Q: The target is archease, a eukaryotic protein, and the binder is a nanobody.

Target sequence: MFIGGDTLEEAFEQVAMSMFGYMTEIDKVDILMSQDIEADGHDMLSLLFHFLDEFLYVFSAEPYFIAKKVKILSFDRENFKIKARGYGEIFDLDKHPQGTEVKAITYSNMQVHENEDKCELFVIIDI

Starting nanobody: QVQLVESGGGLVQAGGSLRLSCAASGYRISRYAMGWFRQAPGKEREGVAAMDRFDIDTLYADSVKGRFTISRDKGKNTVYLQMDSLKPEDTATYYCAASLLFTLGLYKPQWGQGTQVTVSS

Predicted complex (target, then binder):
Amino acid sequence: MFIGGDTLEEAFEQVAMSMFGYMTEIDKVDILMSQDIEADGHDMLSLLFHFLDEFLYVFSAEPYFIAKKVKILSFDRENFKIKARGYGEIFDLDKHPQGTEVKAITYSNMQVHENEDKCELFVIIDI
Amino acid sequence: QVQLVESGGGLVQAGGSLRLSCAASGYRISRYAMGWFRQAPGKEREGVAAMDRFDIDTLYADSVKGRFTISRDKGKNTVYLQMDSLKPEDTATYYCAASLLFTLGLYKPQWGQGTQVTVSS
């Protein structure tokens, strides 16, 4: 996945939403509820990894939540901690077509580029 | 063994106040959205109040807005419902609930035992 944003928070939100877009037709997901996650790391790459892995876990374990929208509630850049909220509903095969299975987040060629004008993320997911 | 135990219910005059407590054991409430439900005899259980995992947002049923307040003490692993300006229509069994998902009705919550609130006119 290659994702851009105006800020690092926006880029993280967009890459998480892009991951869910592989799993189903996101237009068929309604925003009925939310689920919160926390992630931490020891640097920006490990923070990005764990952030995506938390949302992957949320989808992969009961009750199988799929997020249409992701909002970062707090982004602690000094301590590499995120609190985030996914907005969506429970994944339901009668409503949501199965997309591509996302098996894992990888560190392979993972990149975070930040400058004044934009932030860019490169993430390889195992499918 | 995961349990939610409500307390603080009782009989109160209309216009009065009660504070319900819900003590959790076997898990950390800081990992969950928490809510309160009520059920009057012959009626369906309804969501009354909910708060998100991080204590940022709360939701209330229209019938209790401005009168009821949900809160929690994560250190005591306890959730509260402050009920003010009570009406006879608030008479019900009140249940504490926990869920990973935040909405007023909480999705497939874990239930407490319930505590009776009776409001006399």

Where do they meet?

A: The modelled site centres on target strands carrying Met33 through Glu38, Leu73, Lys83 and Arg85, with loop residues including Pro63, Phe65 and Ile90. All structures and outcomes here are computed predictions, untested by experiment. Numbering is sequential along each chain, not an antibody scheme. Each candidate is made from, and compared with, the best design so far, called the template.

Q: What happens with Phe54 to Gln plus Leu100 to Met?

A: Phe54, in the binder's CDR2 loop, lies against target Asp36, Glu38, Leu73 and Lys83, while Leu100 in CDR3 grazes target Ser34 and Gln35. The candidate scores below the template and has no reliable placement. Losing the ring's packing may matter, but the two effects cannot be separated.

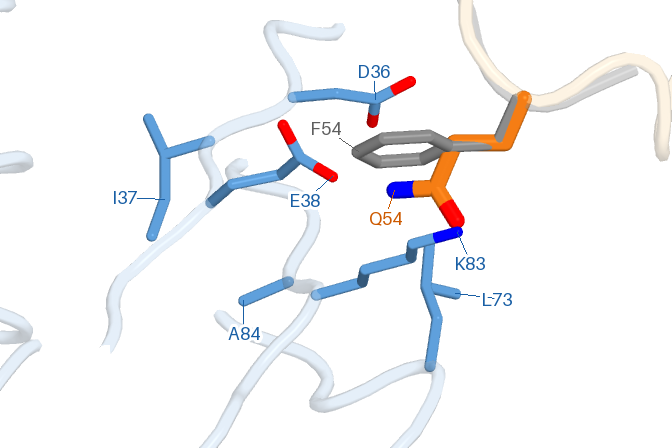
Phe54 to Gln on the template's pose, with the old side chain gray, the new one orange and target residues, including Leu73 and Lys83, blue. In every panel, a dashed line is a polar contact in that particular model; the discussion ignores those that don't recur across predictions.

Q: And Phe54 to Tyr, Leu101 to Phe and Phe102 to Ser together?

A: Besides Phe54's contacts, this involves two CDR3 residues. Leu101 sits in a mostly nonpolar target patch of Met33, Gln35, Pro63, Phe65 and Ile90, and Phe102 shares a backbone hydrogen bond with target Ser34. The combination scores below the template. Its pose is uncertain, and no single mutation can be blamed.

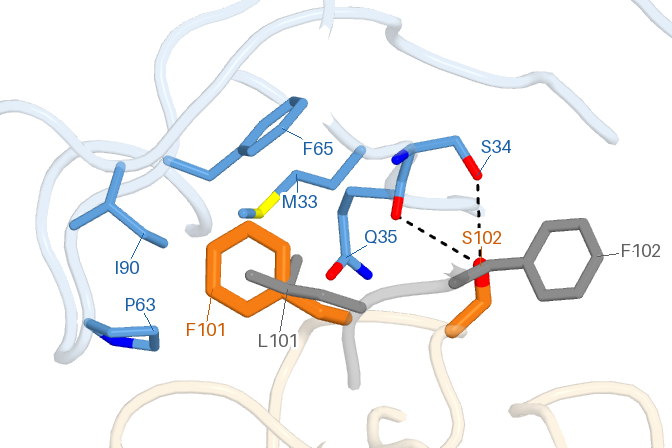
Leu101 to Phe and Phe102 to Ser near target Met33, Ser34 and Phe65.

Q: What about Leu101 to Arg alone?

A: With arginine replacing the leucine in that patch, the candidate scores below the template. No dependable pose emerges, but burying a charge among nonpolar groups is probably costly.

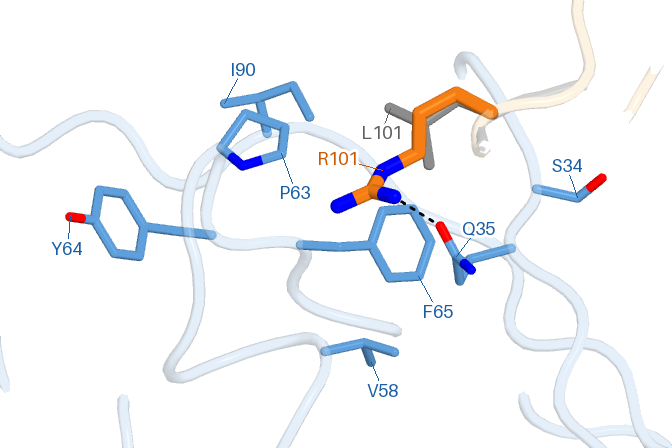
Leu101 to Arg near target Pro63, Phe65 and Ile90.

Q: How does Arg53 to His fare?

A: Arg53 in CDR2 rests against target Asp36 and Glu38, forming a salt bridge with the latter. Histidine scores below the template. Its contacts are unclear, though a shorter, mostly neutral side chain would likely lose that bridge.

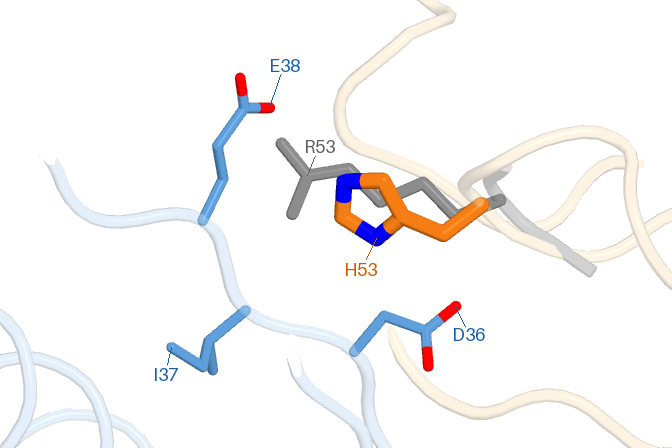
Arg53 to His beside target Asp36, Ile37 and Glu38.

Q: And Arg53 to Tyr?

A: This replaces the same partner of the two target acids, and also scores below the template, without a trustworthy pose. Both results suggest that this acidic stretch prefers a long, positive side chain to a ring.

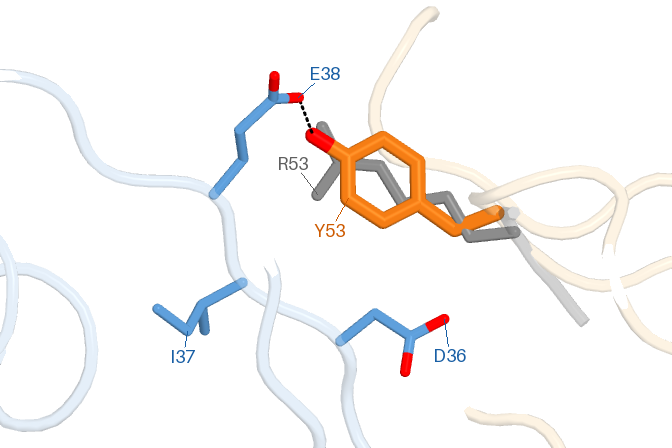
Arg53 to Tyr beside target Asp36, Ile37 and Glu38.

Q: What does Tyr107 to Glu do?

A: Tyr107 in CDR3 leans on target Pro63 and Ile90. The candidate scores above the template and takes its place. Glu107 touches target Met33 and Ile90 with no salt bridge, so the contacts do not readily explain the gain.

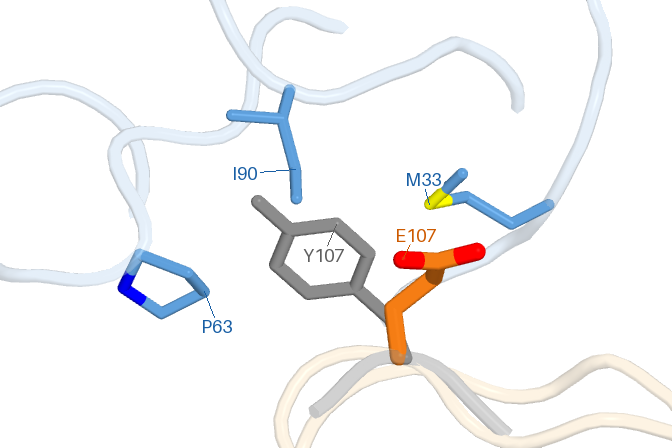
Tyr107 to Glu near target Met33, Pro63 and Ile90.

Q: What about Phe54 to Ser, Leu100 to Arg and Leu106 to Gly?

A: Phe54 covers the surface around target Leu73, Leu100 skims target Ser34, Gln35, Glu62 and Pro63, and Leu106 in CDR3 has no consistent partner. This scores far below the template and cannot be placed reliably. Lost packing, added charge or a looser loop could each contribute.

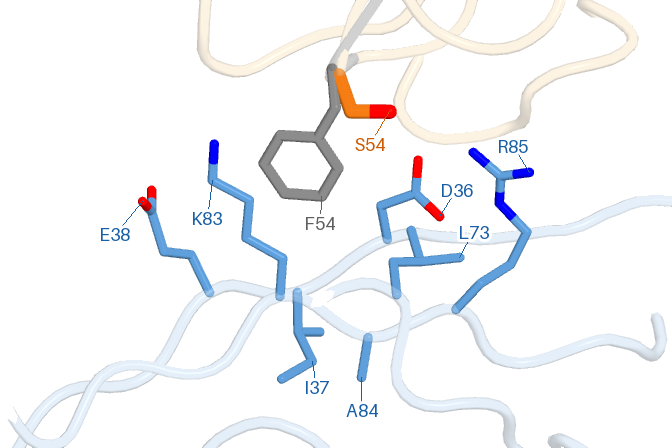
Phe54 to Ser on the template's pose, near target Asp36, Leu73 and Lys83.

Q: And Thr103 to Ser with Pro109 to Ala?

A: Both are in CDR3, where Thr103 touches target Met33 and Pro109 makes no lasting contact. The pair scores above the template and is carried forward. Ser103 still meets Met33, Ala109 has no regular partner, and binder Arg53 loses a hydrogen bond to the target's Asp36 backbone. These contacts leave the improvement unexplained.

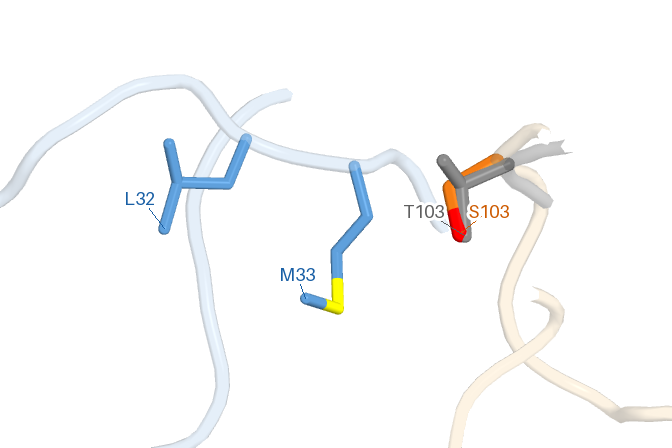
Thr103 to Ser beside target Leu32 and Met33.

Q: How about Asp52 to Gln with Phe54 to Asp?

A: Asp52 in CDR2 forms a salt bridge with target Arg85, despite lying near the like-charged target Asp36, which Phe54 also touches. The candidate scores far below the template, with no convincing pose. Plausibly it gives up the bridge while placing a negative charge beside two target acids.

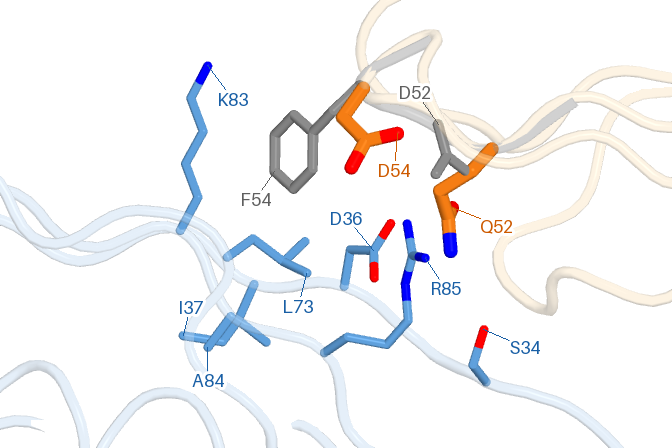
Asp52 to Gln and Phe54 to Asp on the template's pose, near target Asp36, Lys83 and Arg85.

Q: What comes of Phe54 to Met with Asp57 to Tyr?

A: Phe54 lies against target Leu73 and its neighbours, and Asp57 in CDR2 makes another salt bridge to target Arg85. Together the mutations score far below the template. The placement is unresolved, but removing both a flat ring and a charge partner is a likely cause.

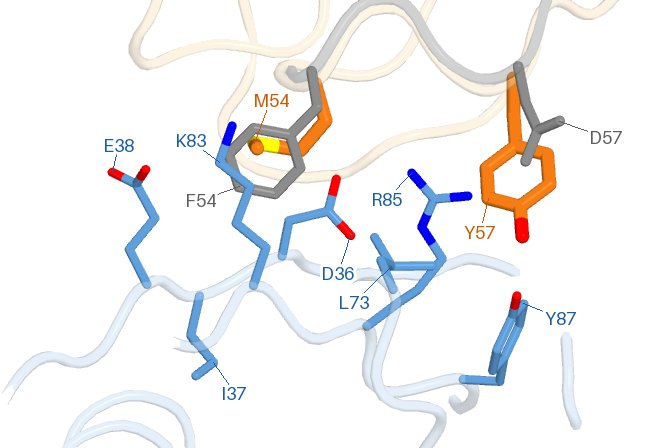
Phe54 to Met and Asp57 to Tyr on the template's pose, near target Leu73, Arg85 and Tyr87.

Q: And Leu101 to Tyr?

A: Leu101 occupies the patch around target Phe65 and Ile90. Tyrosine there scores far below the template and yields no reliable pose. Its length or its polar hydroxyl may suit the patch poorly.

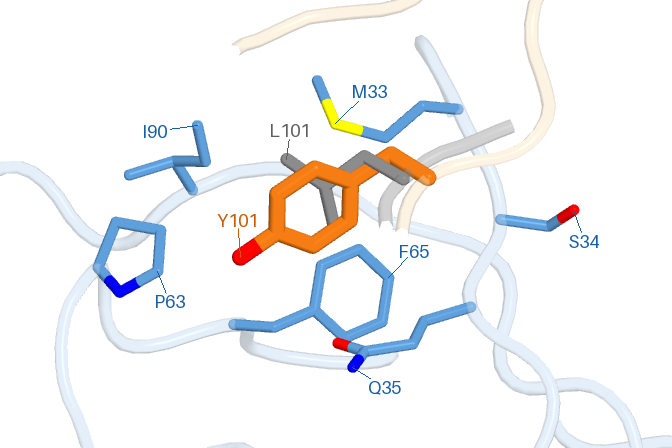
Leu101 to Tyr near target Met33, Phe65 and Ile90.

Q: What about Asp57 to Ala by itself?

A: Removing this acidic partner of target Arg85 gives a candidate that scores below the template. Ala57 only brushes the arginine, which suggests that the salt bridge is useful.

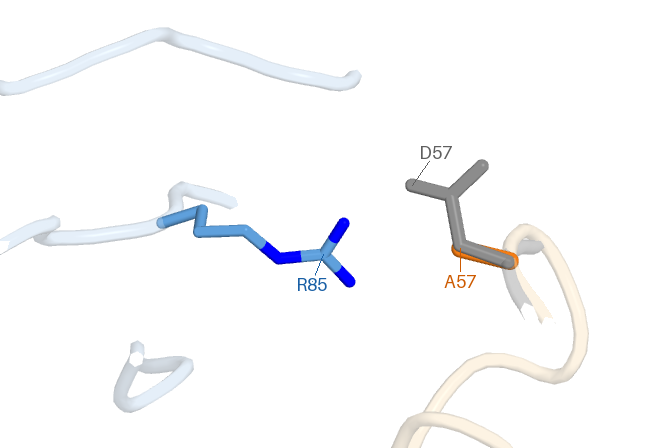
Asp57 to Ala beside target Arg85.

Q: How does Phe54 to Trp do?

A: Phe54 contacts target Asp36, Glu38, Leu73 and Lys83. Tryptophan scores far below the template, although it reaches the same residues. The contacts alone do not explain this; the larger ring may fit less comfortably.

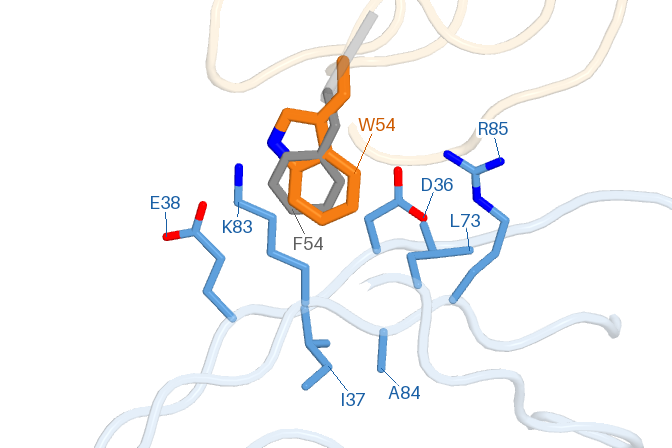
Phe54 to Trp among target Asp36, Glu38, Leu73 and Lys83.

Q: And Phe54 to Ala with Leu101 to Val?

A: These residues cover the patches around target Leu73 and Phe65, respectively. The pair scores far below the template, and its pose is uncertain. Shrinking both side chains probably sacrifices packing, though neither one's share is known.

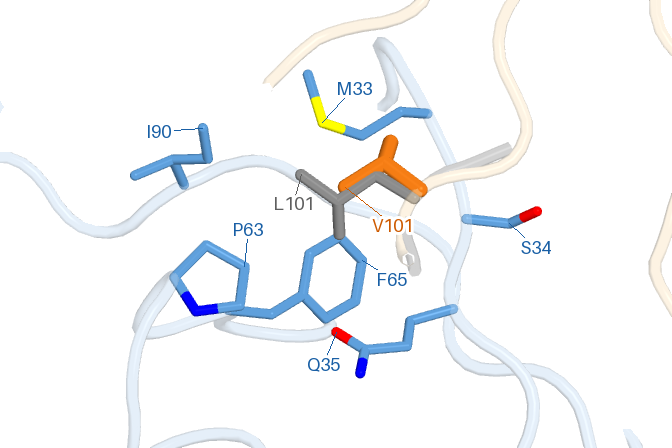
Leu101 to Val on the template's pose, near target Met33, Phe65 and Ile90.

Q: What does Arg28 to Gly do?

A: Arg28 in CDR1 has no persistent contact with the target. The candidate scores above the template and replaces it. Gly28 has none either, but binder Arg53 regains its hydrogen bond to the target's Asp36 backbone. The effect may be indirect, through loop shape or overall charge.

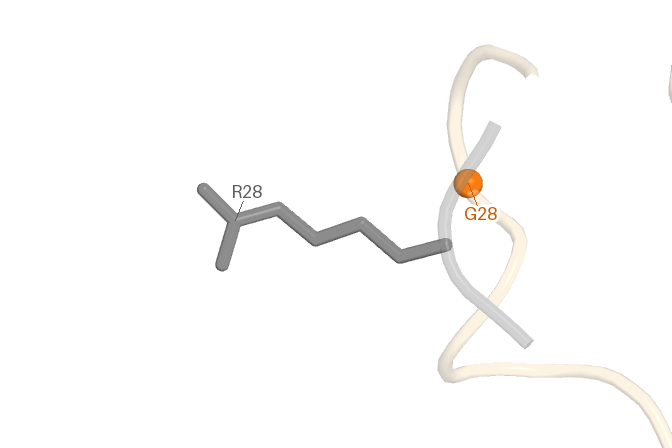
Arg28 to Gly, with the old binder laid onto the new pose and no target residue close enough to draw.

Q: What about Thr58 to Ala, Leu101 to Phe and Ser103 to Tyr?

A: Thr58 in CDR2 has no regular target partner, Leu101 sits in the nonpolar patch, and Ser103 touches target Met33. This candidate scores above the template, and all three mutations are kept. Phe101 retains leucine's partners, while Tyr103 reaches target Leu32 as well as Met33. Binder Glu107 and Lys108 settle against target Ile90 and Pro63, respectively.

Broader packing is a plausible reason, with phenylalanine filling the patch without the hydroxyl that tyrosine brings to position 101. Still, no mutation is isolated, and Phe101 also appears in an earlier combination that scores below its template.

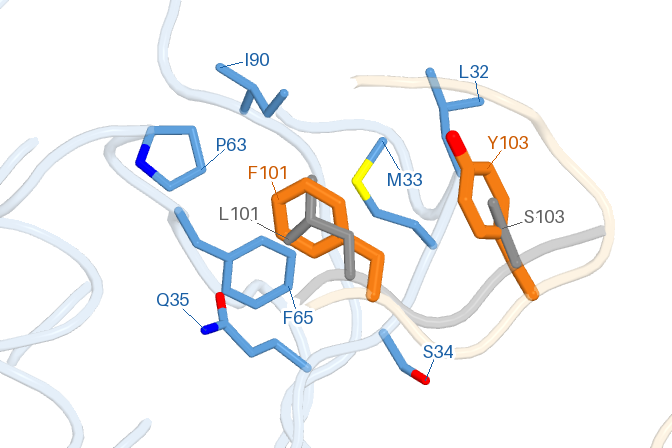
Leu101 to Phe and Ser103 to Tyr near target Leu32, Met33, Pro63 and Phe65.

Q: And Phe54 to Tyr alone?

A: This adds a hydroxyl to the ring lying against target Asp36, Glu38, Leu73 and Lys83. It scores far below the template. Tyr54 hydrogen bonds to Glu38 and stays against the others, and binder Asp52 is no longer close to Asp36. However, binder Ile56 loses contact with target Leu73, and binder Phe102 loses a backbone hydrogen bond to target Ser34. Accommodating the hydroxyl may shift the binder, costing more than the new bond returns.

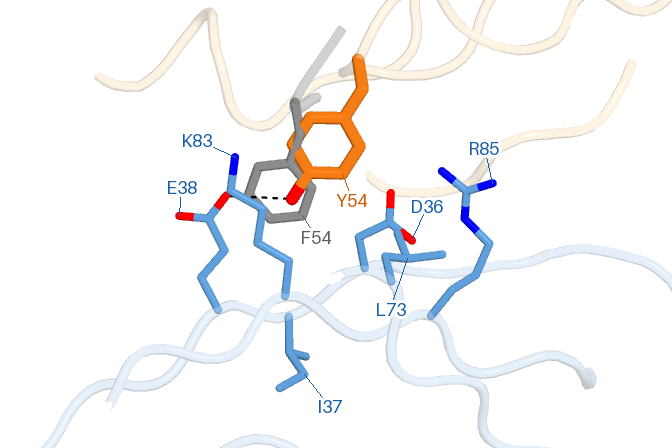
Phe54 to Tyr among target Asp36, Glu38, Leu73 and Lys83.

Q: Which design is best overall?

A: It carries Arg28 to Gly, Thr58 to Ala, Leu101 to Phe, Thr103 to Tyr by way of Ser, Tyr107 to Glu and Pro109 to Ala. It scores far above the start, and its interface is predicted with confidence.

Final sequence: QVQLVESGGGLVQAGGSLRLSCAASGYGISRYAMGWFRQAPGKEREGVAAMDRFDIDALYADSVKGRFTISRDKGKNTVYLQMDSLKPEDTATYYCAASLFFYLGLEKAQWGQGTQVTVSS

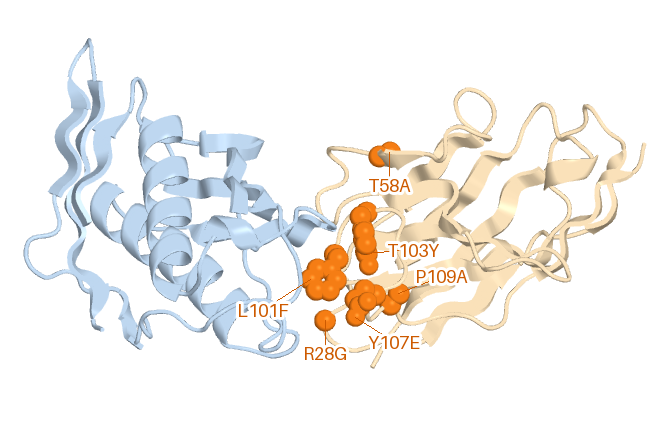
The final complex, with the target pale blue, the binder pale orange and side chains that differ from the start as orange spheres.

Q: What does this target want from a binder?

A: In CDR2, the predictions favor phenylalanine at 54, lying with Ile56 against target Leu73. They favor acids at 52 and 57 for target Arg85, with direct evidence only for 57. Arginine suits position 53, where it ends up hydrogen bonded to the target's Asp36 backbone.

In CDR3, they favor a nonpolar leucine or phenylalanine at 101, and Phe102's backbone paired with target Ser34. Glutamate is preferred to tyrosine at 107. Tyr103 against target Leu32 and Met33, and Leu100 and Lys108 against target Pro63, complete the modelled interface, though their individual worth is unknown.

The predictions argue against arginine or tyrosine at 101, histidine or tyrosine at 53, and removing the acid at 57. Above all, they argue against replacing Phe54, even with another aromatic residue.